The starting design is an antibody Fv against large ribosomal subunit protein bL17.

Target: MRHKHGYRKLGRTSSHRAALLKNMAIAVIKYEKIETTLPKAKELRGYVEKLITKAGVGGDHAHKTVFAALQDKECTKKLVNEIAPKYVERNGGYTRIIKTRIRKGDAAPMAFLELV

Starting design: VH: EVQLVQSGAEVKKPGESLKISCKGSGYSLTFYWVGWVRQMPGKGLEWMGMIHMSQSIIRYSPSFQGQVTISADKSITTAYLQWSSLKASDTAMYYCARGFNYDFYNKEVPWGQGTLVTVSS VL: DIVMTQTPLSSPVTLGQPASISCRSSQSVESFIGMNYLSWLQQRPGQPPRLLIYKASNRASGVPDRFSGSGAGTDFTLKISRVEAEDVGVYYCMQSLDEPFTFGGGTKVEIK

Predicted structure:
């Protein structure tokens, strides 16, 4: 039962991490800027940029794929109507990371992730 | 300013092959859908299909599936429409358009000038 | 296939007067997120088509504000508030929700 027990732990961890990425991605789309730890900002950059690229392909299938990831209708609408069109002529590079501060307590490096 | 330049008019006989082109000028097609539209003499518009230049995704209208081949050469920013065996019923004006995608959210849809294809015995 | 039906077939108008063109689809062209995949094209005599309106109501770049689009779902309208000589041509609606993308039969606008 080694795989069953490990899968349940990894599944919960993966599900919790996916929900965190989703919520942060929604915030980036809504506010176009978020502060988080530097490692999270790097992971979130990849996630958000993949969504922007997919939205830029266009069509109902691409939009349904983006919606499946975000599970937020208004956020999806903003991404496909307002955000993705700005970057049609780019191959990635839709976001930037700006290092900000070291968080007191745990000394975590902090950064902004923002749309370019 | 984006300009699409199509290959010149063609006069062909039934059974002959043909490949017509649509080339971007002063601007890249790389990030866009390029669509093909037929207009038969005195008739309206018909969507034939489209190609996404960077994703290499090709879509055909069922009426044209197996009748034509849509392709592209990204290195020269050119899309193609090709017949292996022309029919007299292929006599029409053929247009290409850039940004011809599902939602036109790009605001600009530049069109080529058209390629007149005449197929007669 | 979604069938697009335009009326009228021909619209002769006096210069400076309005024109209105109707487009109906056999099924909704509204996506699951509320976007209407309906466009209007203009084809002047001897010219390629030109995008006027996208997503039912948005004017394309360089299109004069006398052109406006409205509607949702299955019923759409293109209006020209004051017809000018350069507006002569054939107007097409097009849906791009479902493949194959389909056009209306066209409406010829001409000066009487």
């Amino acid at each position: 039962m080694r795989h069953k027990h490990g899968y349940r732990k990894l599944g919960r961890t993966s599900s919790h991490r996916a929900a965190l990425l989703k919520n942060m991605a929604i915030a980036v789309i809504k506010y176009e800027k978020i502060e988080t730890t530097l490692p999270k900002a790097k992971e979130l950059r990849g996630y958000v940029e993949k969504l922007i690229t997919k939205a830029g392909v266009g069509g109902d299938h691409a939009h349904k794929t983006v919606f499946a990831a975000l599970q937020d209708k208004e956020c999806t609408k903003k991404l496909v109507n307002e955000i993705a069109p700005k970057y049609v002529e780019r191959n990635g590079g839709y976001t930037r990371i700006i290092k900000t501060r070291i968080r007191k307590g745990d000394a975590a490096p902090m950064a902004f992730l923002e749309l370019v | 300013e984006v300009q699409l330049v199509q290959s010149g008019a063609e006069v062909k006989k039934p059974g002959e092959s043909l490949k017509i082109s649509c080339k971007g000028s002063g601007y890249s097609l790389t990030f866009y859908w390029v669509g093909w539209v037929r207009q038969m003499p005195g008739k309206g518009l018909e969507w034939m299909g489209m190609i996404h230049m960077s994703q290499s995704i090709i879509r055909y209208s069922p009426s044209f599936q197996g009748q034509v081949t849509i392709s592209a050469d990204k290195s020269i920013t050119t899309a193609y429409l090709q017949w292996s065996s022309l029919k007299a019923s292929d006599t029409a004006m053929y247009y290409c358009a850039r940004g011809f995608n599902y939602d036109f959210y790009n605001k600009e849809v530049p069109w080529g000038q058209g390629t007149l294809v005449t197929v007669s015995s | 296939d979604i069938v697009m039906t335009q009326t009228p077939l021909s619209s002769p108008v006096t210069l400076g007067q309005p024109a209105s063109i109707s487009c109906r689809s056999s099924q909704s062209v509204e996506s699951f997120i509320g976007m209407n995949y309906l466009s209007w094209l203009q084809q002047r005599p001897g010219q390629p088509p030109r995008l006027l309106i996208y997503k039912a109501s948005n004017r394309a770049s360089g299109v004069p504000d006398r052109f406006s689009g409205s509607g949702a779902g299955t019923d759409f309208t293109l209006k020209i508030s004051r017809v000018e000589a350069e507006d002569v041509g054939v107007y097409y609606c097009m849906q791009s929700l479902d493949e194959p993308f389909t056009f209306g039969g066209g409406t010829k606008v001409e000066i009487k």

Binder residues are marked HC (heavy chain) or LC (light chain), unmarked residues are the target's, and numbering is sequential along each chain. CDR-H1 lies against the target's Val88–Asn91 loop, CDR-H3 reaches Gly58, Gly59 and His63, and CDR-L1 covers helical residues including Phe67, Lys73 and Asn81. All structures are computed, and every outcome comes from comparing modelled interfaces, not from measurement. Each variant is built on the best design so far, the template.

## Variant 1

Q: HC Phe31 rests on Val88–Asn91, and LC Met35 on Asn81. What does HC p.Phe31Asn + LC p.Met35Phe do?

A: It is predicted to strengthen binding and becomes the template. HC Asn31 hydrogen-bonds to Asn91 and the backbones of Val88 and Arg90, while LC Phe35 adds packing on Lys77. Satisfying the loop's polar groups and broadening the helix contact may both help.

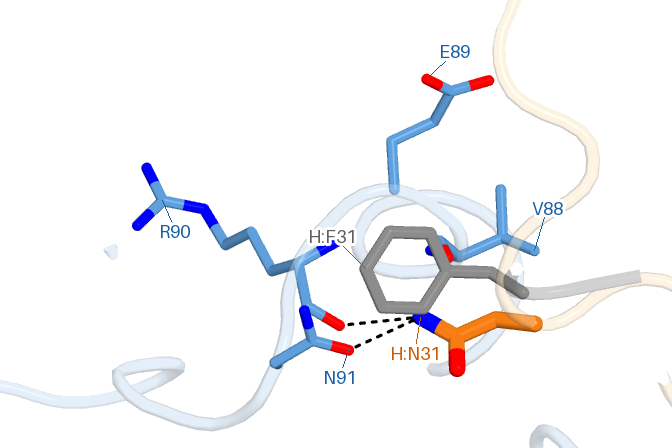
HC p.Phe31Asn beside Val88–Asn91, with the old side chain gray, the new orange and target residues blue. Only one of the repeated predictions is pictured each time, with dashes for its possible hydrogen bonds; the description keeps to bonds found in a majority of the models.

## Variant 2

Q: HC Phe104 only grazes Gly56 and Gly58. How does HC p.Phe104Ser fare?

A: Predicted binding is about the same, and the template stays. The serine brushes His63 and Val80, suggesting that neither side chain contributes much.

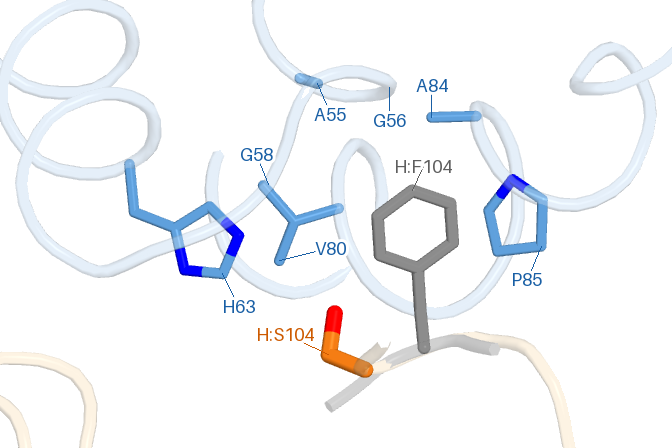
HC p.Phe104Ser with Gly56, Gly58, His63 and Val80.

## Variant 3

Q: HC Tyr27 packs against and hydrogen-bonds to Glu89, which HC Arg98 just reaches. What follows from HC p.Tyr27Glu + HC p.Arg98Tyr?

A: The variant is about as likely to bind, by the model, and is not kept. HC Glu27 puts like charge near Glu89 and HC Tyr98 has no stable contact, but a new salt bridge from HC Lys107 to Glu89 may compensate.

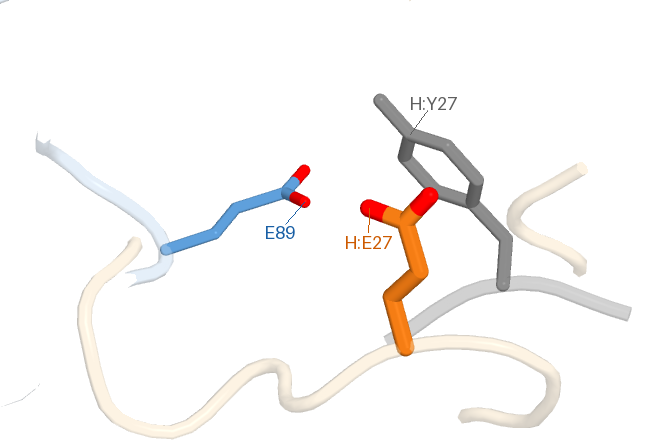
HC p.Tyr27Glu beside Glu89.

## Variant 4

Q: HC His52 lies against Val57, and LC Ile33 against Lys73 and Lys77. What about HC p.His52Met + LC p.Ile33Gln?

A: It is predicted to bind much worse, so the template stands. HC Met52 hardly reaches Val57, and HC Gln55 stops packing there. LC Gln33 still meets both lysines and adds His63. Looser cover of Val57, or a polar group against the lysines' hydrocarbon stems, could be responsible.

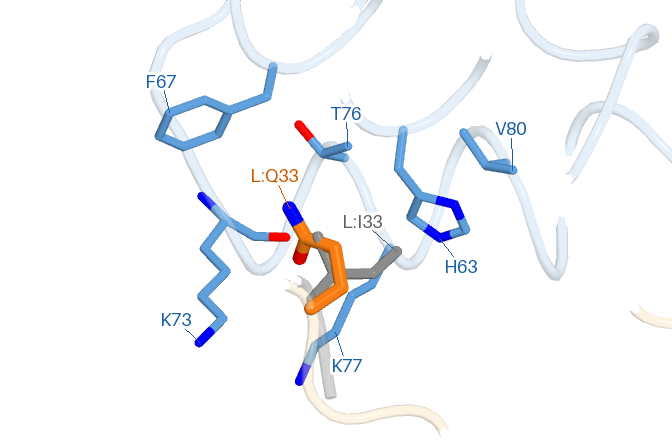
LC p.Ile33Gln among His63, Lys73 and Lys77.

## Variant 5

Q: LC Tyr37 hydrogen-bonds to His63. What does LC p.Tyr37Phe do?

A: By the model, this variant is more likely to bind, and it becomes the template. The ring now settles on Gly59 and Asp60, a fit that is probably worth more than the hydroxyl's bond.

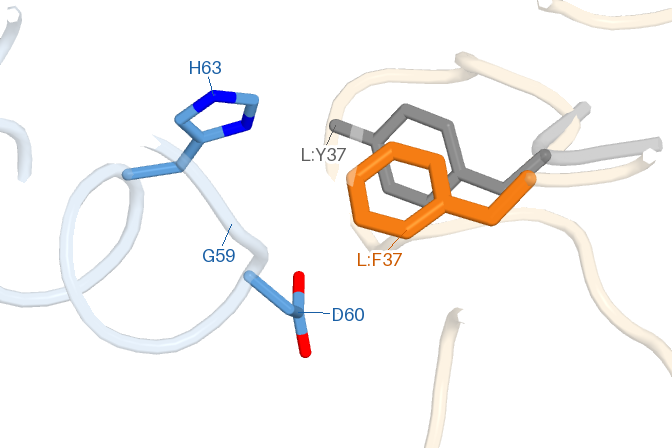
LC p.Tyr37Phe beside Gly59, Asp60 and His63.

## Variant 6

Q: HC His52 touches Val57, while LC Phe35 spans His63, Lys77, Val80 and Asn81. How does HC p.His52Phe + LC p.Phe35Gly fare?

A: The pair is predicted to weaken binding and is dropped. HC Phe52 retains Val57, but LC Gly35 has no lasting contact, and HC Asp103 loses its bond to His63. Removing the light-chain ring is the likelier cause.

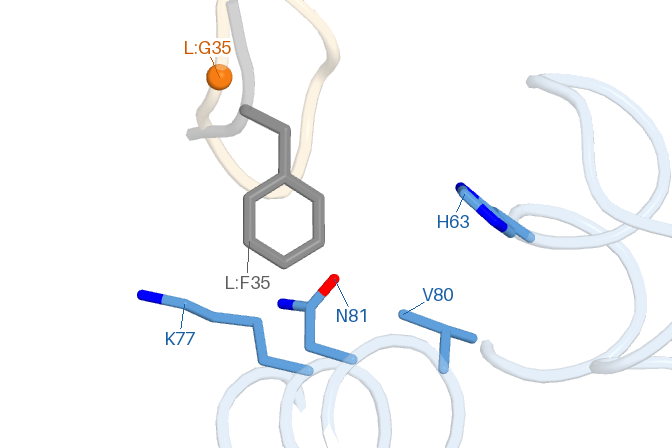
LC p.Phe35Gly with His63, Lys77, Val80 and Asn81.

## Variant 7

Q: HC Tyr105 touches Gly56 and Pro85 and bonds to the Gly56 backbone; LC Ile33 contacts His63, Lys73 and Lys77. What follows from HC p.Tyr105Val + LC p.Ile33Tyr?

A: The variant is far less likely to bind, by the model, and is set aside. It cannot be placed reliably on the target, so contacts offer no explanation. Valine may be too short, or tyrosine too bulky.

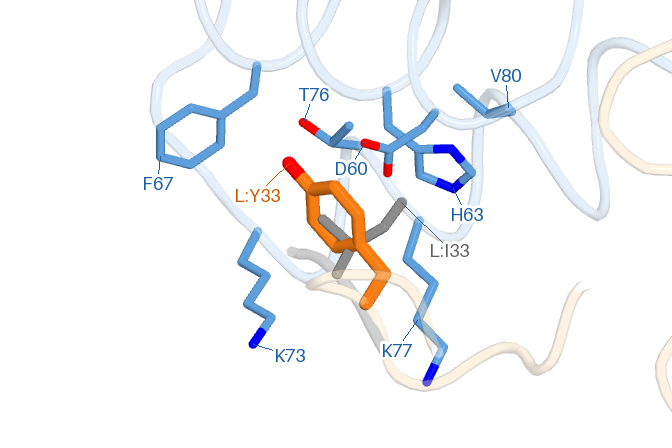
LC p.Ile33Tyr with His63, Phe67, Lys73 and Lys77.

## Variant 8

Q: HC Asp103 bonds to His63 and the Gly59 backbone. LC Phe32 covers His63, Lys64 and Phe67, its backbone bonding to Lys73. What does HC p.Asp103Gln + LC p.Phe32Lys do?

A: Much weaker binding is predicted, and the template stays. The binding arrangement is uncertain, though adding positive charge near Lys64 and removing an acid beside His63 are both plausible costs.

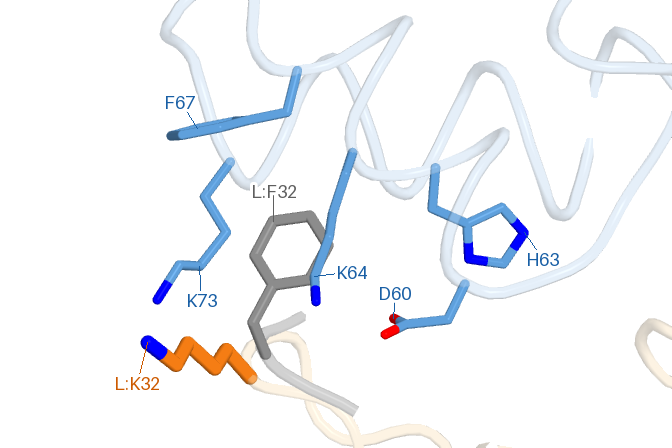
LC p.Phe32Lys overlaid on the template's pose, with His63, Lys64, Phe67 and Lys73.

## Variant 9

Q: HC Tyr102 rests on Gly59, and LC Ser31 grazes Asp60. What about HC p.Tyr102Arg + LC p.Ser31Asn?

A: It is predicted to bind better, and both mutations enter the template. HC Arg102 only skims Gly59, whereas LC Asn31 hydrogen-bonds to Asp60 and His63. The amide's longer reach may explain the gain, but neither mutation is tested alone.

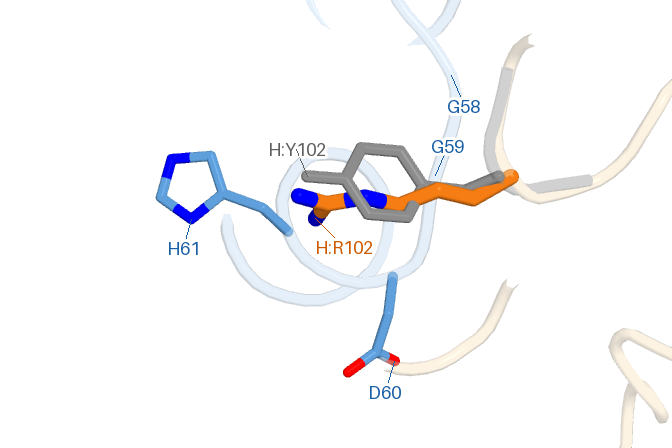
HC p.Tyr102Arg beside Gly58–His61.

## Variant 10

Q: HC Arg98 brushes Glu89; LC Phe35 covers His63, Lys77, Val80 and Asn81. How does HC p.Arg98Lys + LC p.Phe35Ser fare?

A: This pair is predicted to weaken binding and is not kept. HC Lys98 remains marginal, LC Ser35 scarcely meets His63 and Asn81, and HC Asn31 loses its bonds to the loop backbone. Serine is probably too small to replace the ring.

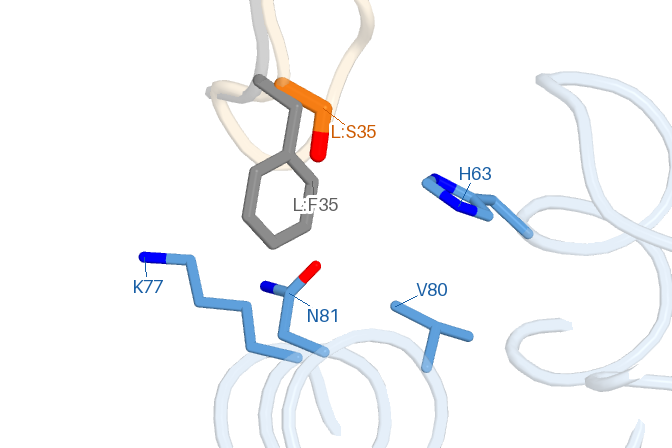
LC p.Phe35Ser with His63, Lys77, Val80 and Asn81.

## Variant 11

Q: In this template, HC Tyr27 has no stable contact and HC His52 just reaches Val57. What follows from HC p.Tyr27Ser + HC p.His52Leu?

A: Predicted binding hardly moves, so the template remains. HC Ser27 grazes Glu89 and HC Leu52 packs against Val57, apparently adding little.

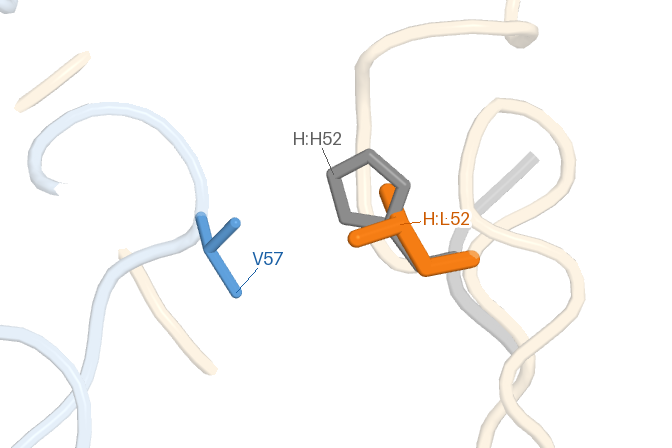
HC p.His52Leu beside Val57.

## Variant 12

Q: HC Tyr32 lies on Val88 and Glu89, bonding to the latter; LC Phe37 touches Gly59, Asp60 and His63. What does HC p.Tyr32Arg + LC p.Phe37Ile do?

A: The variant is predicted to bind far worse and is dropped. HC Arg32 keeps only Val88, despite Glu89's opposite charge. LC Ile37 loses steady contact, and the hydrogen bonds from HC Asp103 and LC Asn31 disappear. Either ring may help hold that network in position.

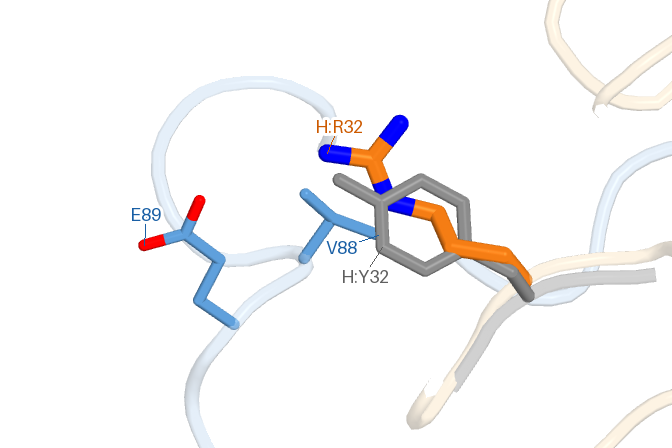
HC p.Tyr32Arg beside Val88 and Glu89.

## Variant 13

Q: LC Ile33 and LC Phe35 together cover His63, Lys73, Lys77, Val80 and Asn81. What about LC p.Ile33Glu + LC p.Phe35Tyr?

A: It is less likely to bind, by the model, and the template stands. Hydrogen bonds form to His63, Lys77 and Asn81, but packing on Lys73 and Val80 goes, as does LC Asn31's bond to His63. The new polar contacts seem not to repay those losses.

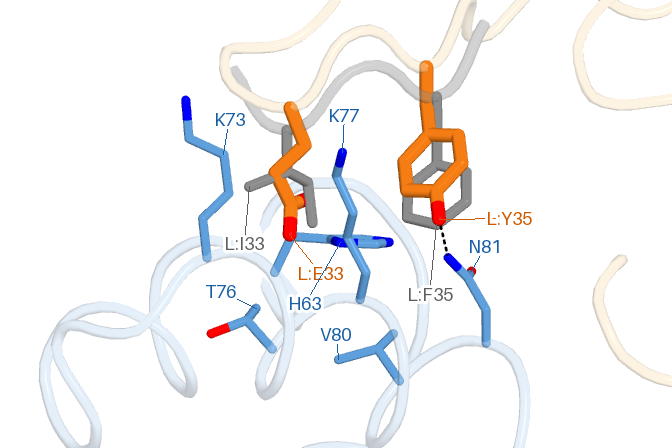
LC p.Ile33Glu + LC p.Phe35Tyr with His63, Lys73, Lys77, Val80 and Asn81.

## Variant 14

Q: HC Met53 makes no lasting target contact. How does HC p.Met53Gln fare?

A: Binding is predicted to be essentially unchanged, and the template stays. The glutamine also lacks a steady partner, so this position probably lies outside the interface.

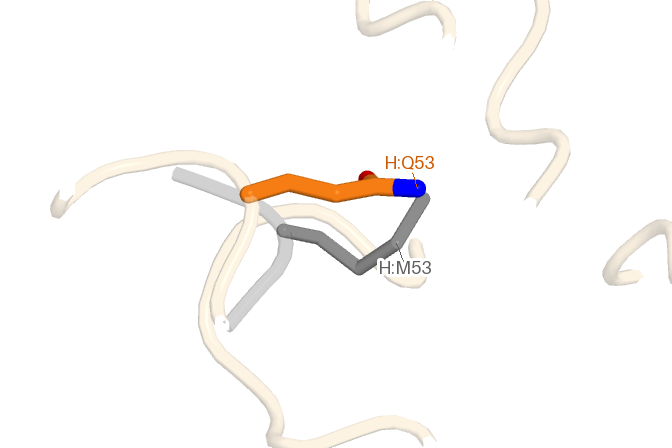
HC p.Met53Gln, with no target residue near enough to draw.

## Variant 15

Q: LC Phe32 meets His63, Lys64 and Phe67, with a backbone bond to Lys73; LC Ile33 meets His63, Lys73 and Lys77. What follows from LC p.Phe32Tyr + LC p.Ile33Val?

A: The pair is predicted to weaken binding and is set aside. LC Tyr32 loses His63 and the Lys73 bond, while the shorter LC Val33 loses Lys77. This patch appears sensitive to even small changes of shape.

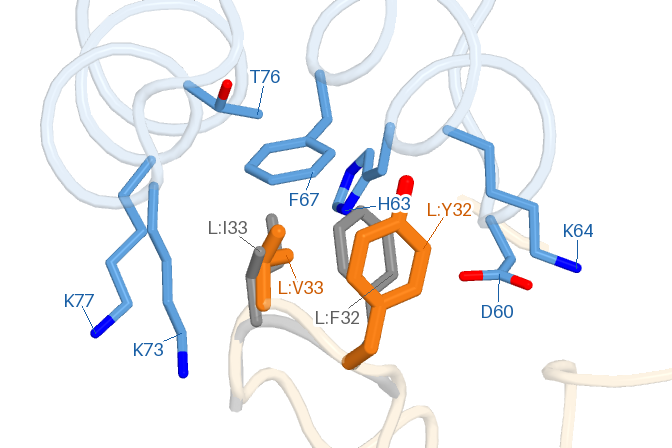
LC p.Phe32Tyr + LC p.Ile33Val with His63, Lys64, Phe67, Lys73 and Lys77.

## What the target favors

The best design is variant 9, carrying HC p.Phe31Asn + HC p.Tyr102Arg + LC p.Ser31Asn + LC p.Met35Phe + LC p.Tyr37Phe. It is predicted to bind far better than the start.

Final design: VH: EVQLVQSGAEVKKPGESLKISCKGSGYSLTNYWVGWVRQMPGKGLEWMGMIHMSQSIIRYSPSFQGQVTISADKSITTAYLQWSSLKASDTAMYYCARGFNRDFYNKEVPWGQGTLVTVSS VL: DIVMTQTPLSSPVTLGQPASISCRSSQSVENFIGFNFLSWLQQRPGQPPRLLIYKASNRASGVPDRFSGSGAGTDFTLKISRVEAEDVGVYYCMQSLDEPFTFGGGTKVEIK

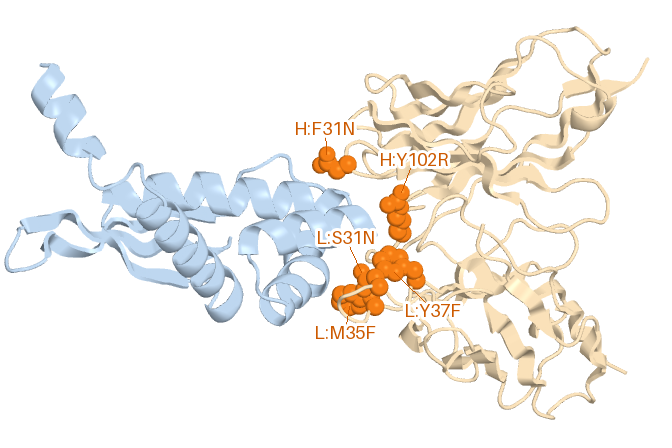
The final complex, with the target pale blue, the binder pale orange and side chains that differ from the start as orange spheres.

The predictions favor closely fitted nonpolar side chains around His63 and the neighbouring helical surface: LC Phe32, LC Ile33, LC Phe35 and LC Phe37, of which only the last is tested alone. Beside them, they favor short hydrogen-bonding partners, HC Asp103 for His63 and LC Asn31 for Asp60 and His63. At the Val88–Asn91 loop, the preferred combination is the amide of HC Asn31 and the hydroxyl-bearing ring of HC Tyr32.

HC positions 27, 53 and 104 tolerate the changes tried. The predictions argue against shrinking, enlarging or adding polarity to the light chain's nonpolar patch, even in exchange for new hydrogen bonds. Replacing HC Tyr32, HC Asp103 or HC Tyr105 also looks risky, although that evidence comes from paired mutations.